Mutating a minibinder against very short patch repair endonuclease

The starting design is a helical minibinder of 91 residues that sits against a patch of loops and helices on its target, the very short patch repair endonuclease of Gammaproteobacteria. Every structure and effect described here is a prediction, and no binding measurements are involved.

Target sequence: MADVHDKATRSKNMRAIATRDTAIEKRIAGLLTQAGFTFVAQARALPGRPDFALPDYRCVIFTHGCFWHHHDCYLFKVPATRTTFWLDKIAGNVARDARDRQQLAEQGWRVLIIWECALRGRLKLDDKALTERLEEWICGAGHDAQIDTQGIRELALTSPPYKG

Starting design: MTIEELIEELDKMSFEELAEVARKLIEEIPEEDYRSIFVPPDGDDSFLEAFKDPDIEGLTSDEVIWFIETMLNYFPDEAPEIAEEAIEEIQ

Modelled complex:
Amino acid sequence: MADVHDKATRSKNMRAIATRDTAIEKRIAGLLTQAGFTFVAQARALPGRPDFALPDYRCVIFTHGCFWHHHDCYLFKVPATRTTFWLDKIAGNVARDARDRQQLAEQGWRVLIIWECALRGRLKLDDKALTERLEEWICGAGHDAQIDTQGIRELALTSPPYKG
Amino acid sequence: MTIEELIEELDKMSFEELAEVARKLIEEIPEEDYRSIFVPPDGDDSFLEAFKDPDIEGLTSDEVIWFIETMLNYFPDEAPEIAEEAIEEIQ
Repeated sequence: MADVHDKATRSKNMRAIATRDTAIEKRIAGLLTQAGFTFVAQARALPGRPDFALPDYRCVIFTHGCFWHHHDCYLFKVPATRTTFWLDKIAGNVARDARDRQQLAEQGWRVLIIWECALRGRLKLDDKALTERLEEWICGAGHDAQIDTQGIRELALTSPPYKG
Repeated sequence: MTIEELIEELDKMSFEELAEVARKLIEEIPEEDYRSIFVPPDGDDSFLEAFKDPDIEGLTSDEVIWFIETMLNYFPDEAPEIAEEAIEEIQ
């Protein structure tokens, strides 16, 4: 009997998934589960509190809102009034994202960012396209990457957090 | 109406009319489905909380238009019909 351990392990991992977070987090959790990955949802002990951590592959996944994390896509529009106020709030998030990614790299974690536009809205990717990109990146040895409506690409290296 | 045509109509509307469209979207689409779009990572939900005030105090017409536009793009199967019905009831 080859299936003795599967249910207990899956139950424990599924309990770690936070219910009622966001629709996009639930979508990714479902795809990871269906693909057979073991993961920790809401990895609060890691820099940036990634939405998912996959320790067996030493990688983490963030699902980022396109507005608050300044993704250059059709979902990124800033209100016409008080524009500086909105951009300043967004800039703070972008700076934190860069810092968290550097800290994760220092701890030996690879980082995948999945942009909200790839997960919901009128240009979202279907489950097959998402699963193929997830499996390819998680199981591969590639660098930090991002997924948007165009597919998967490597992330640019971040600048050092201090000015020399 | 297309999303683009709806957005053009929003530019012609008063703040009070925009508020009515926004309230209809909020009424018809569950908050758990859109909350993360409008709440930043630090958890500041003051933008969404402003819509719970019947007068939507503290927001500009452009910010209400931005909310409606965002809902149209994120919920293309639901939001356009909701917005169109709200606009027709106003007009």

Binder helix 5 supplies much of the interface. Its D62, E63, W66 and E69 lie along the target loop from K77 to R82, while its far end reaches target E116, R120 and R122. Binder helix 3 and the loop after it meet target W68, and F47 in helix 4 rests on target W86. Both chains have a tyrosine numbered 74. Each design below is made from, and compared with, the best one so far, called the baseline.

1. What happens when W66F puts a smaller aromatic ring in binder helix 5? Prediction: this design is expected to be a weaker binder. W66 lies against target F67, K77 and P79 and hydrogen-bonds to the K77 backbone. Phenylalanine keeps those neighbours but has no ring NH to donate. The missing bond is a likely cause, although contacts elsewhere also change. W66 stays.

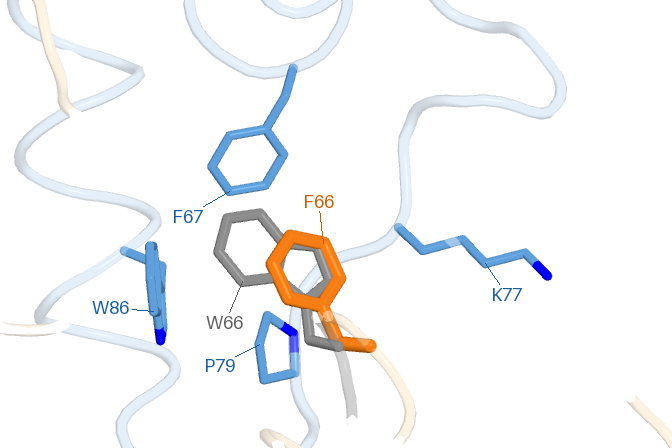
W66F beside target F67, K77, P79 and W86, with the old side chain in gray, the new one in orange and target residues in blue. Each close-up shows one of several predicted models, with close polar atoms joined by dashes; the text follows the consensus of the predictions, so the two can differ.

2. What about P40G/W66M, which places glycine in the loop after binder helix 3 and methionine in helix 5? Prediction: computed affinity decreases. The binder shifts on the target, and M66 retains only P79 among the tryptophan's partners. G40 hardly reaches target W68, on which the proline rests. Either mutation could contribute, and neither is carried forward from this design.

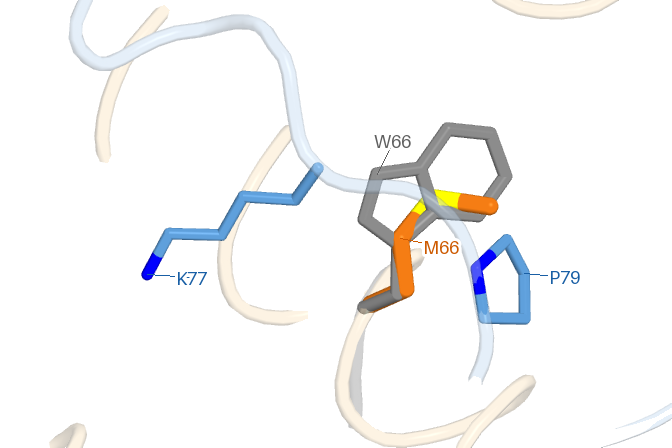
W66M near target K77 and P79, with the old binder superimposed on the new pose.

3. How does P76L, in the binder loop just past helix 5, affect the complex? Prediction: modelled binding is much weaker. P76 sits against target G121 and R122, whereas the leucine variant cannot be placed reliably on the target. Proline's compact ring and restricted backbone may help seat this end of the binder. The baseline keeps it.

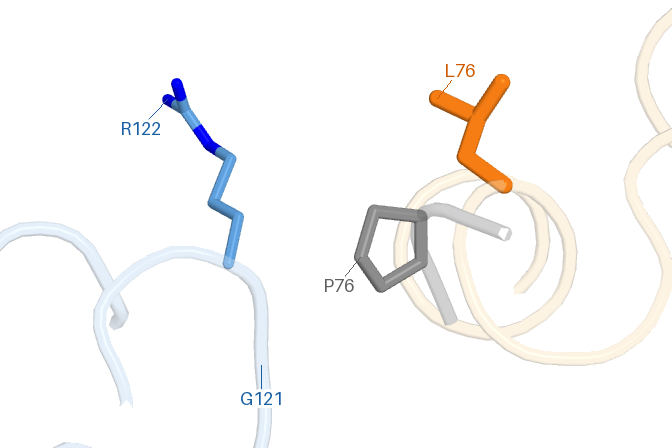
P76L near target G121 and R122, with the variant overlaid on the earlier design's pose.

4. Suppose V39F adds an aromatic ring to the loop after binder helix 3: what follows? Prediction: the expected affinity falls. V39 only grazes target W68, and with phenylalanine no dependable binding arrangement emerges. The larger ring might disturb the loop, but there are no new contacts against which to check that idea. Valine remains.

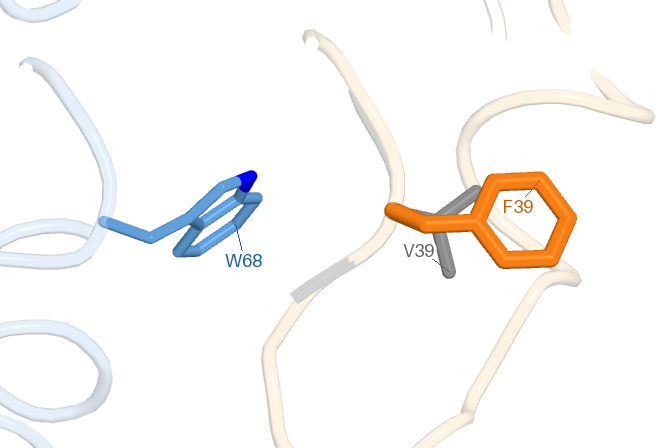
V39F beside target W68, with the variant placed in the earlier design's pose.

5. What does a longer polar side chain, S36Q, do in binder helix 3? Prediction: computed binding is weaker. Glutamine touches target T22 just as serine does, so the local contacts do not explain the result. Elsewhere, binder N73 loses its hydrogen bond to target R122, which may or may not matter. The mutation is dropped.

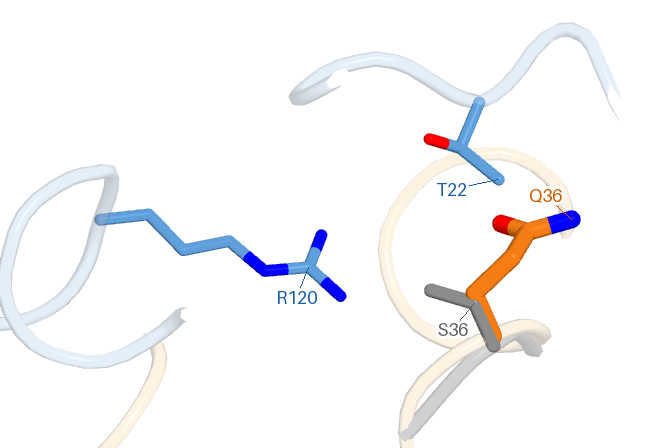
S36Q with target T22 and R120, the old binder overlaid on the new pose.

6. What if E63Q turns an acid in binder helix 5 into an amide of nearly the same shape? Prediction: this design comes out far behind. E63 forms a salt bridge with target R82, hydrogen-bonds to target W86 and lies against both W86 and P79. With glutamine, the binder's position on the target becomes uncertain. Since the size hardly changes, the negative charge facing R82 is probably what matters. E63 is retained.

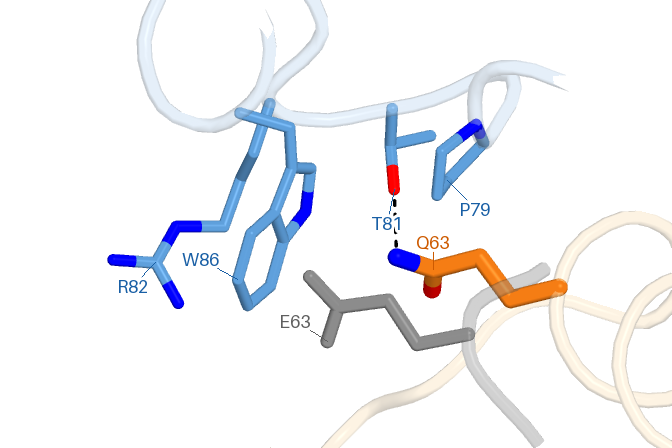
E63Q with target P79, T81, R82 and W86.

7. How does N73L, exchanging an amide for a hydrocarbon in binder helix 5, fare? Prediction: the design is expected to be a stronger binder. Leucine lies against target Y74, as asparagine does, but gives up the hydrogen bond to target R122. Binder W66 gains contact with target V78, while binder S36 and P41 lose target T22 and H69, respectively. A nonpolar side chain plausibly suits the tyrosine ring, and leucine's greater preference for helices may also help. N73L enters the baseline.

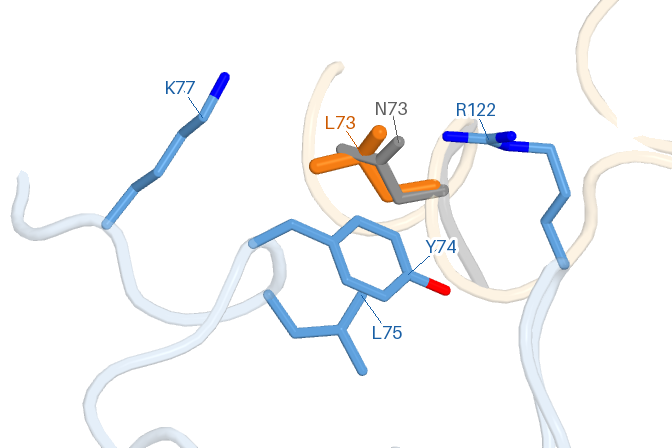
N73L among target Y74, L75, K77 and R122.

8. Next door in binder helix 5, what does Y74R do by trading an aromatic ring for a positive charge? Prediction: computed affinity increases greatly. The binder's tyrosine touches target L75, E116 and R120 and hydrogen-bonds to E116. Arginine keeps these neighbours, forms a salt bridge with E116 and adds a hydrogen bond to the L75 backbone. Its long side chain ends in a charged group with several hydrogen-bond donors, which probably suits a spot offering both an acid and a backbone acceptor. The gain comes even though binder W66 no longer rests on target K77, nor binder L73 on target Y74. Y74R joins N73L in the baseline.

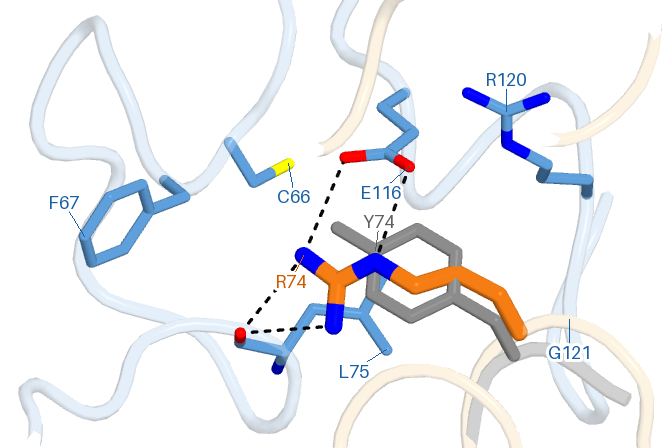
Y74R surrounded by target C66, F67, L75, E116, R120 and G121.

9. What is the effect of I37N, a polar side chain in place of a branched nonpolar one in binder helix 3? Prediction: modelled binding is weaker. I37 leans on target R120, and its backbone hydrogen-bonds to target W68. Asparagine makes neither contact and instead hydrogen-bonds to target E116, while the backbone of binder S36 takes over the bond to W68. The new polar contact apparently does not make up for the isoleucine's fit against R120. I37 stays.

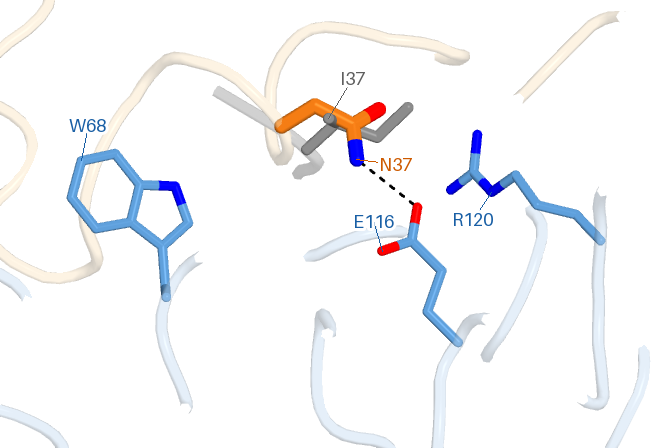
I37N near target W68, E116 and R120.

10. Does reversing a charge in binder helix 2 with E20K change the picture? Prediction: the expected affinity is about the same. Neither the glutamate nor the lysine makes a lasting contact with the target, which fits a position away from the interface. The baseline is unchanged.

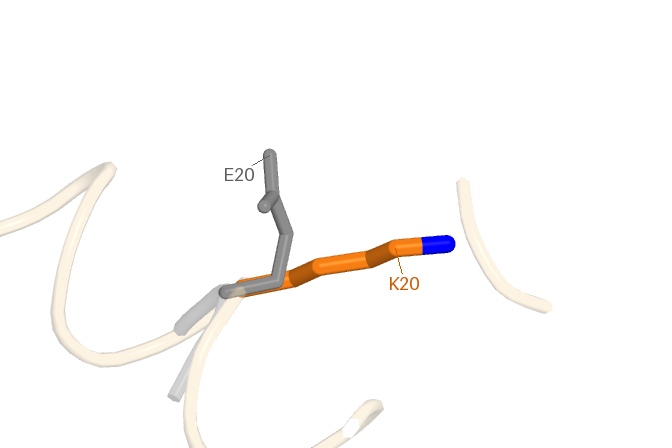
E20K on the binder, with no target residue near enough to be shown.

11. What comes of E63Y/E69I, which swaps two acids in binder helix 5 for an aromatic and an aliphatic side chain? Prediction: the design is expected to be a much weaker binder. In the baseline, E63 pairs with target R82 and E69 with target K77. Both salt bridges vanish, and the binder adopts a different pose, with Y63 against target F85 and K89 and I69 against target W68. The acids probably hold the helix in register along this positively charged loop. The result agrees with E63Q, but the share due to E69I cannot be separated out. Both glutamates are kept.

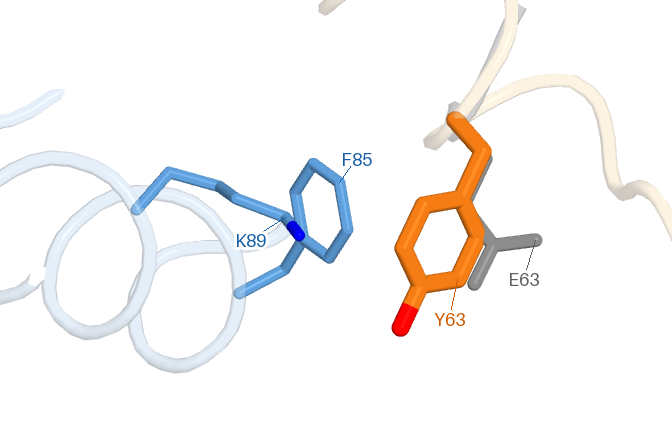
E63Y beside target F85 and K89, with the old binder superimposed on the new pose.

12. How about S36R, a long, positively charged side chain in binder helix 3? Prediction: computed binding is essentially unchanged. In the current baseline, S36 touches target D21 and hydrogen-bonds to it. Arginine lies against target R20 and D21, forms salt bridges with target E25 and D51, and hydrogen-bonds to the backbone of target T63. The contacts alone would suggest a gain, so they do not explain the outcome. Perhaps the cost of stripping water from these charges and fixing a flexible side chain cancels the benefit. Serine remains.

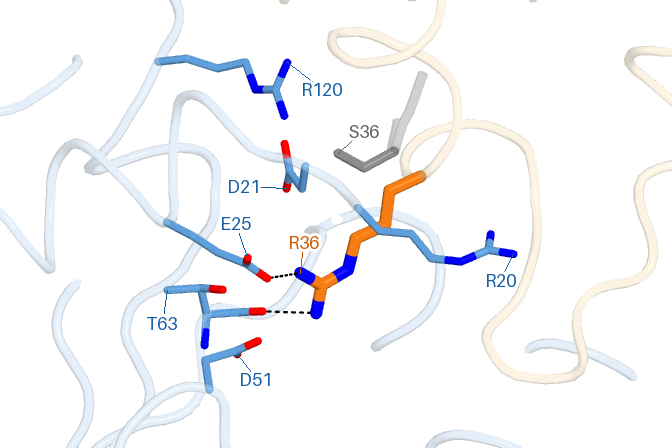
S36R with target R20, D21, E25, D51, T63 and R120.

13. Where does P40I, in the loop after binder helix 3, leave the design? Prediction: it comes out about level with the baseline. Isoleucine keeps the proline's contact with target W68 and also reaches target K89. Nearby, the backbone of binder V39 gains a hydrogen bond to W68, but binder D44 loses its salt bridge with K89, and binder S36 moves from target D21 to T22. These gains and losses may roughly cancel. The mutation is not adopted.

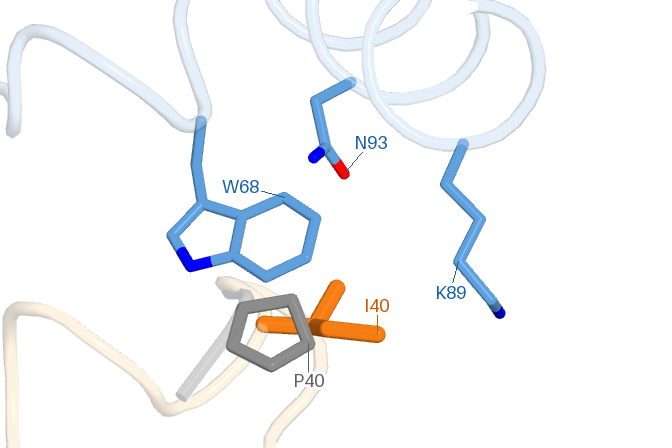
P40I near target W68, K89 and N93.

14. What happens with P40G/K52F, glycine in that same loop together with phenylalanine in binder helix 4? Prediction: modelled affinity increases. P40 rests on target W68, which G40 only brushes, and neither lysine nor phenylalanine at position 52 makes a persistent target contact. The gains appear elsewhere: binder D42 forms a salt bridge with target K89, and binder L73 settles against target Y74 and L75. Glycine might let the loop adjust, or phenylalanine might alter how the binder's own helices fit together. Neither mutation is tried alone, and P40G is also part of design 2, which comes out behind in the prediction, so the credit belongs to the pair. Both enter the baseline.

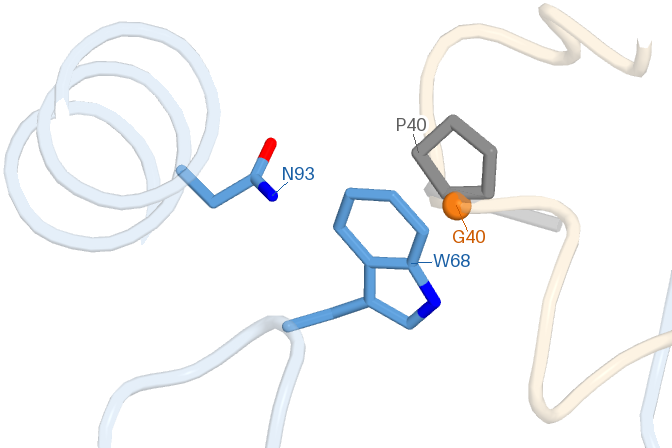
P40G beside target W68 and N93.

15. What does D11K, a charge reversal in binder helix 1, bring? Prediction: computed affinity stays much the same. Position 11 has no regular partner on the target with either side chain. Binder W66 picks up a contact with target V78, and binder E69 and L73 with target K77, but these distant adjustments bring no clear benefit. The baseline keeps D11.

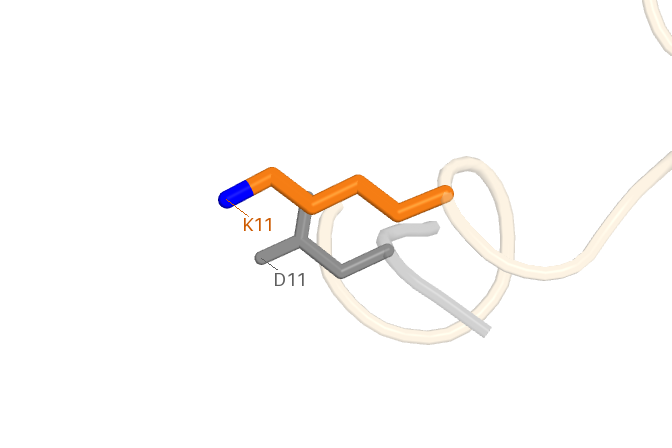
D11K on the binder, where no target residue lies close enough to appear.

16. And what if F47L replaces an aromatic ring in binder helix 4 with a branched aliphatic side chain? Prediction: this design comes out behind. Both residues touch target W86, and the variant even adds contacts from binder P41 to target H69 and from binder W66 to target V78. The partners alone therefore do not account for the result. A flat phenyl ring may fit the tryptophan better than the smaller leucine does. F47 stays.

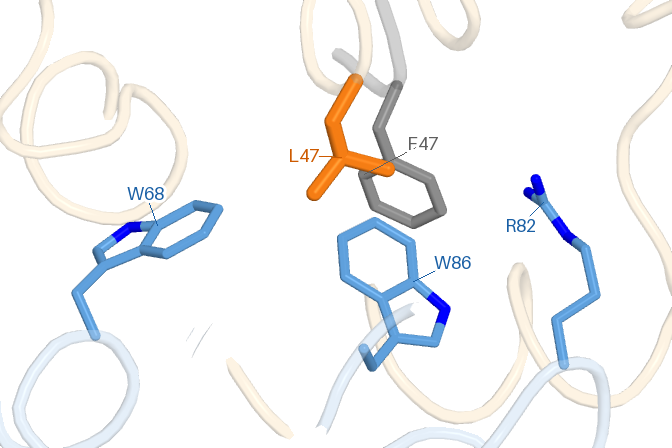
F47L with target W68, R82 and W86.

The best design overall is design 14, which carries P40G/K52F/N73L/Y74R. It is expected to be a much stronger binder than the starting design, and its interface is modelled with confidence.

Final design: MTIEELIEELDKMSFEELAEVARKLIEEIPEEDYRSIFVGPDGDDSFLEAFFDPDIEGLTSDEVIWFIETMLLRFPDEAPEIAEEAIEEIQ

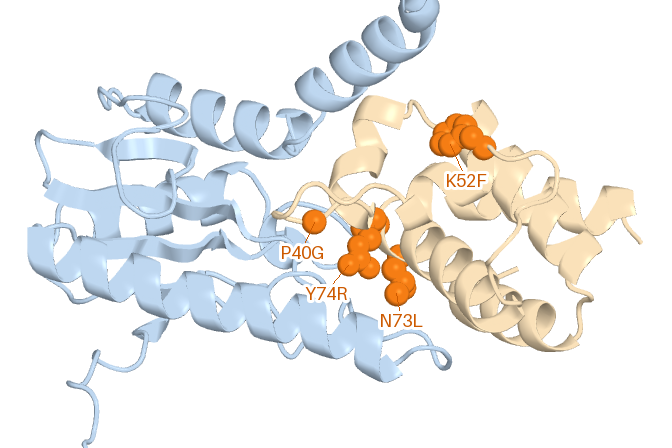
The whole final complex, with the target in pale blue, the binder in pale orange and the side chains that differ from the start as orange spheres.

What, then, does this target want from a binder? The predictions favor a helix 5 whose charges complement the target along its length. Binder position 63 calls for an acid facing target R82, where even the matching amide is a poor substitute. Position 74 does best with arginine, which reaches both target E116 and the backbone of target L75 and gives the largest predicted gain. Between them, the predictions favor tryptophan at 66, lying against target F67 and P79 and bonding to the K77 backbone, and leucine at 73 beside target Y74. Binder E69 pairs with target K77, though its contribution is never tested alone.

Around that helix, the predictions favor proline at 76 against target G121 and R122, a nonpolar isoleucine at 37 against target R120, and an aromatic ring at 47 on target W86. Glycine at 40 and phenylalanine at 52 are supported only as a pair. The changes to avoid are neutralizing E63, shrinking W66 or F47, and introducing leucine at 76, asparagine at 37, phenylalanine at 39 or glutamine at 36. Charge reversals at binder positions 11 and 20, away from the interface, make little predicted difference, and S36R shows that extra salt bridges do not by themselves raise predicted affinity.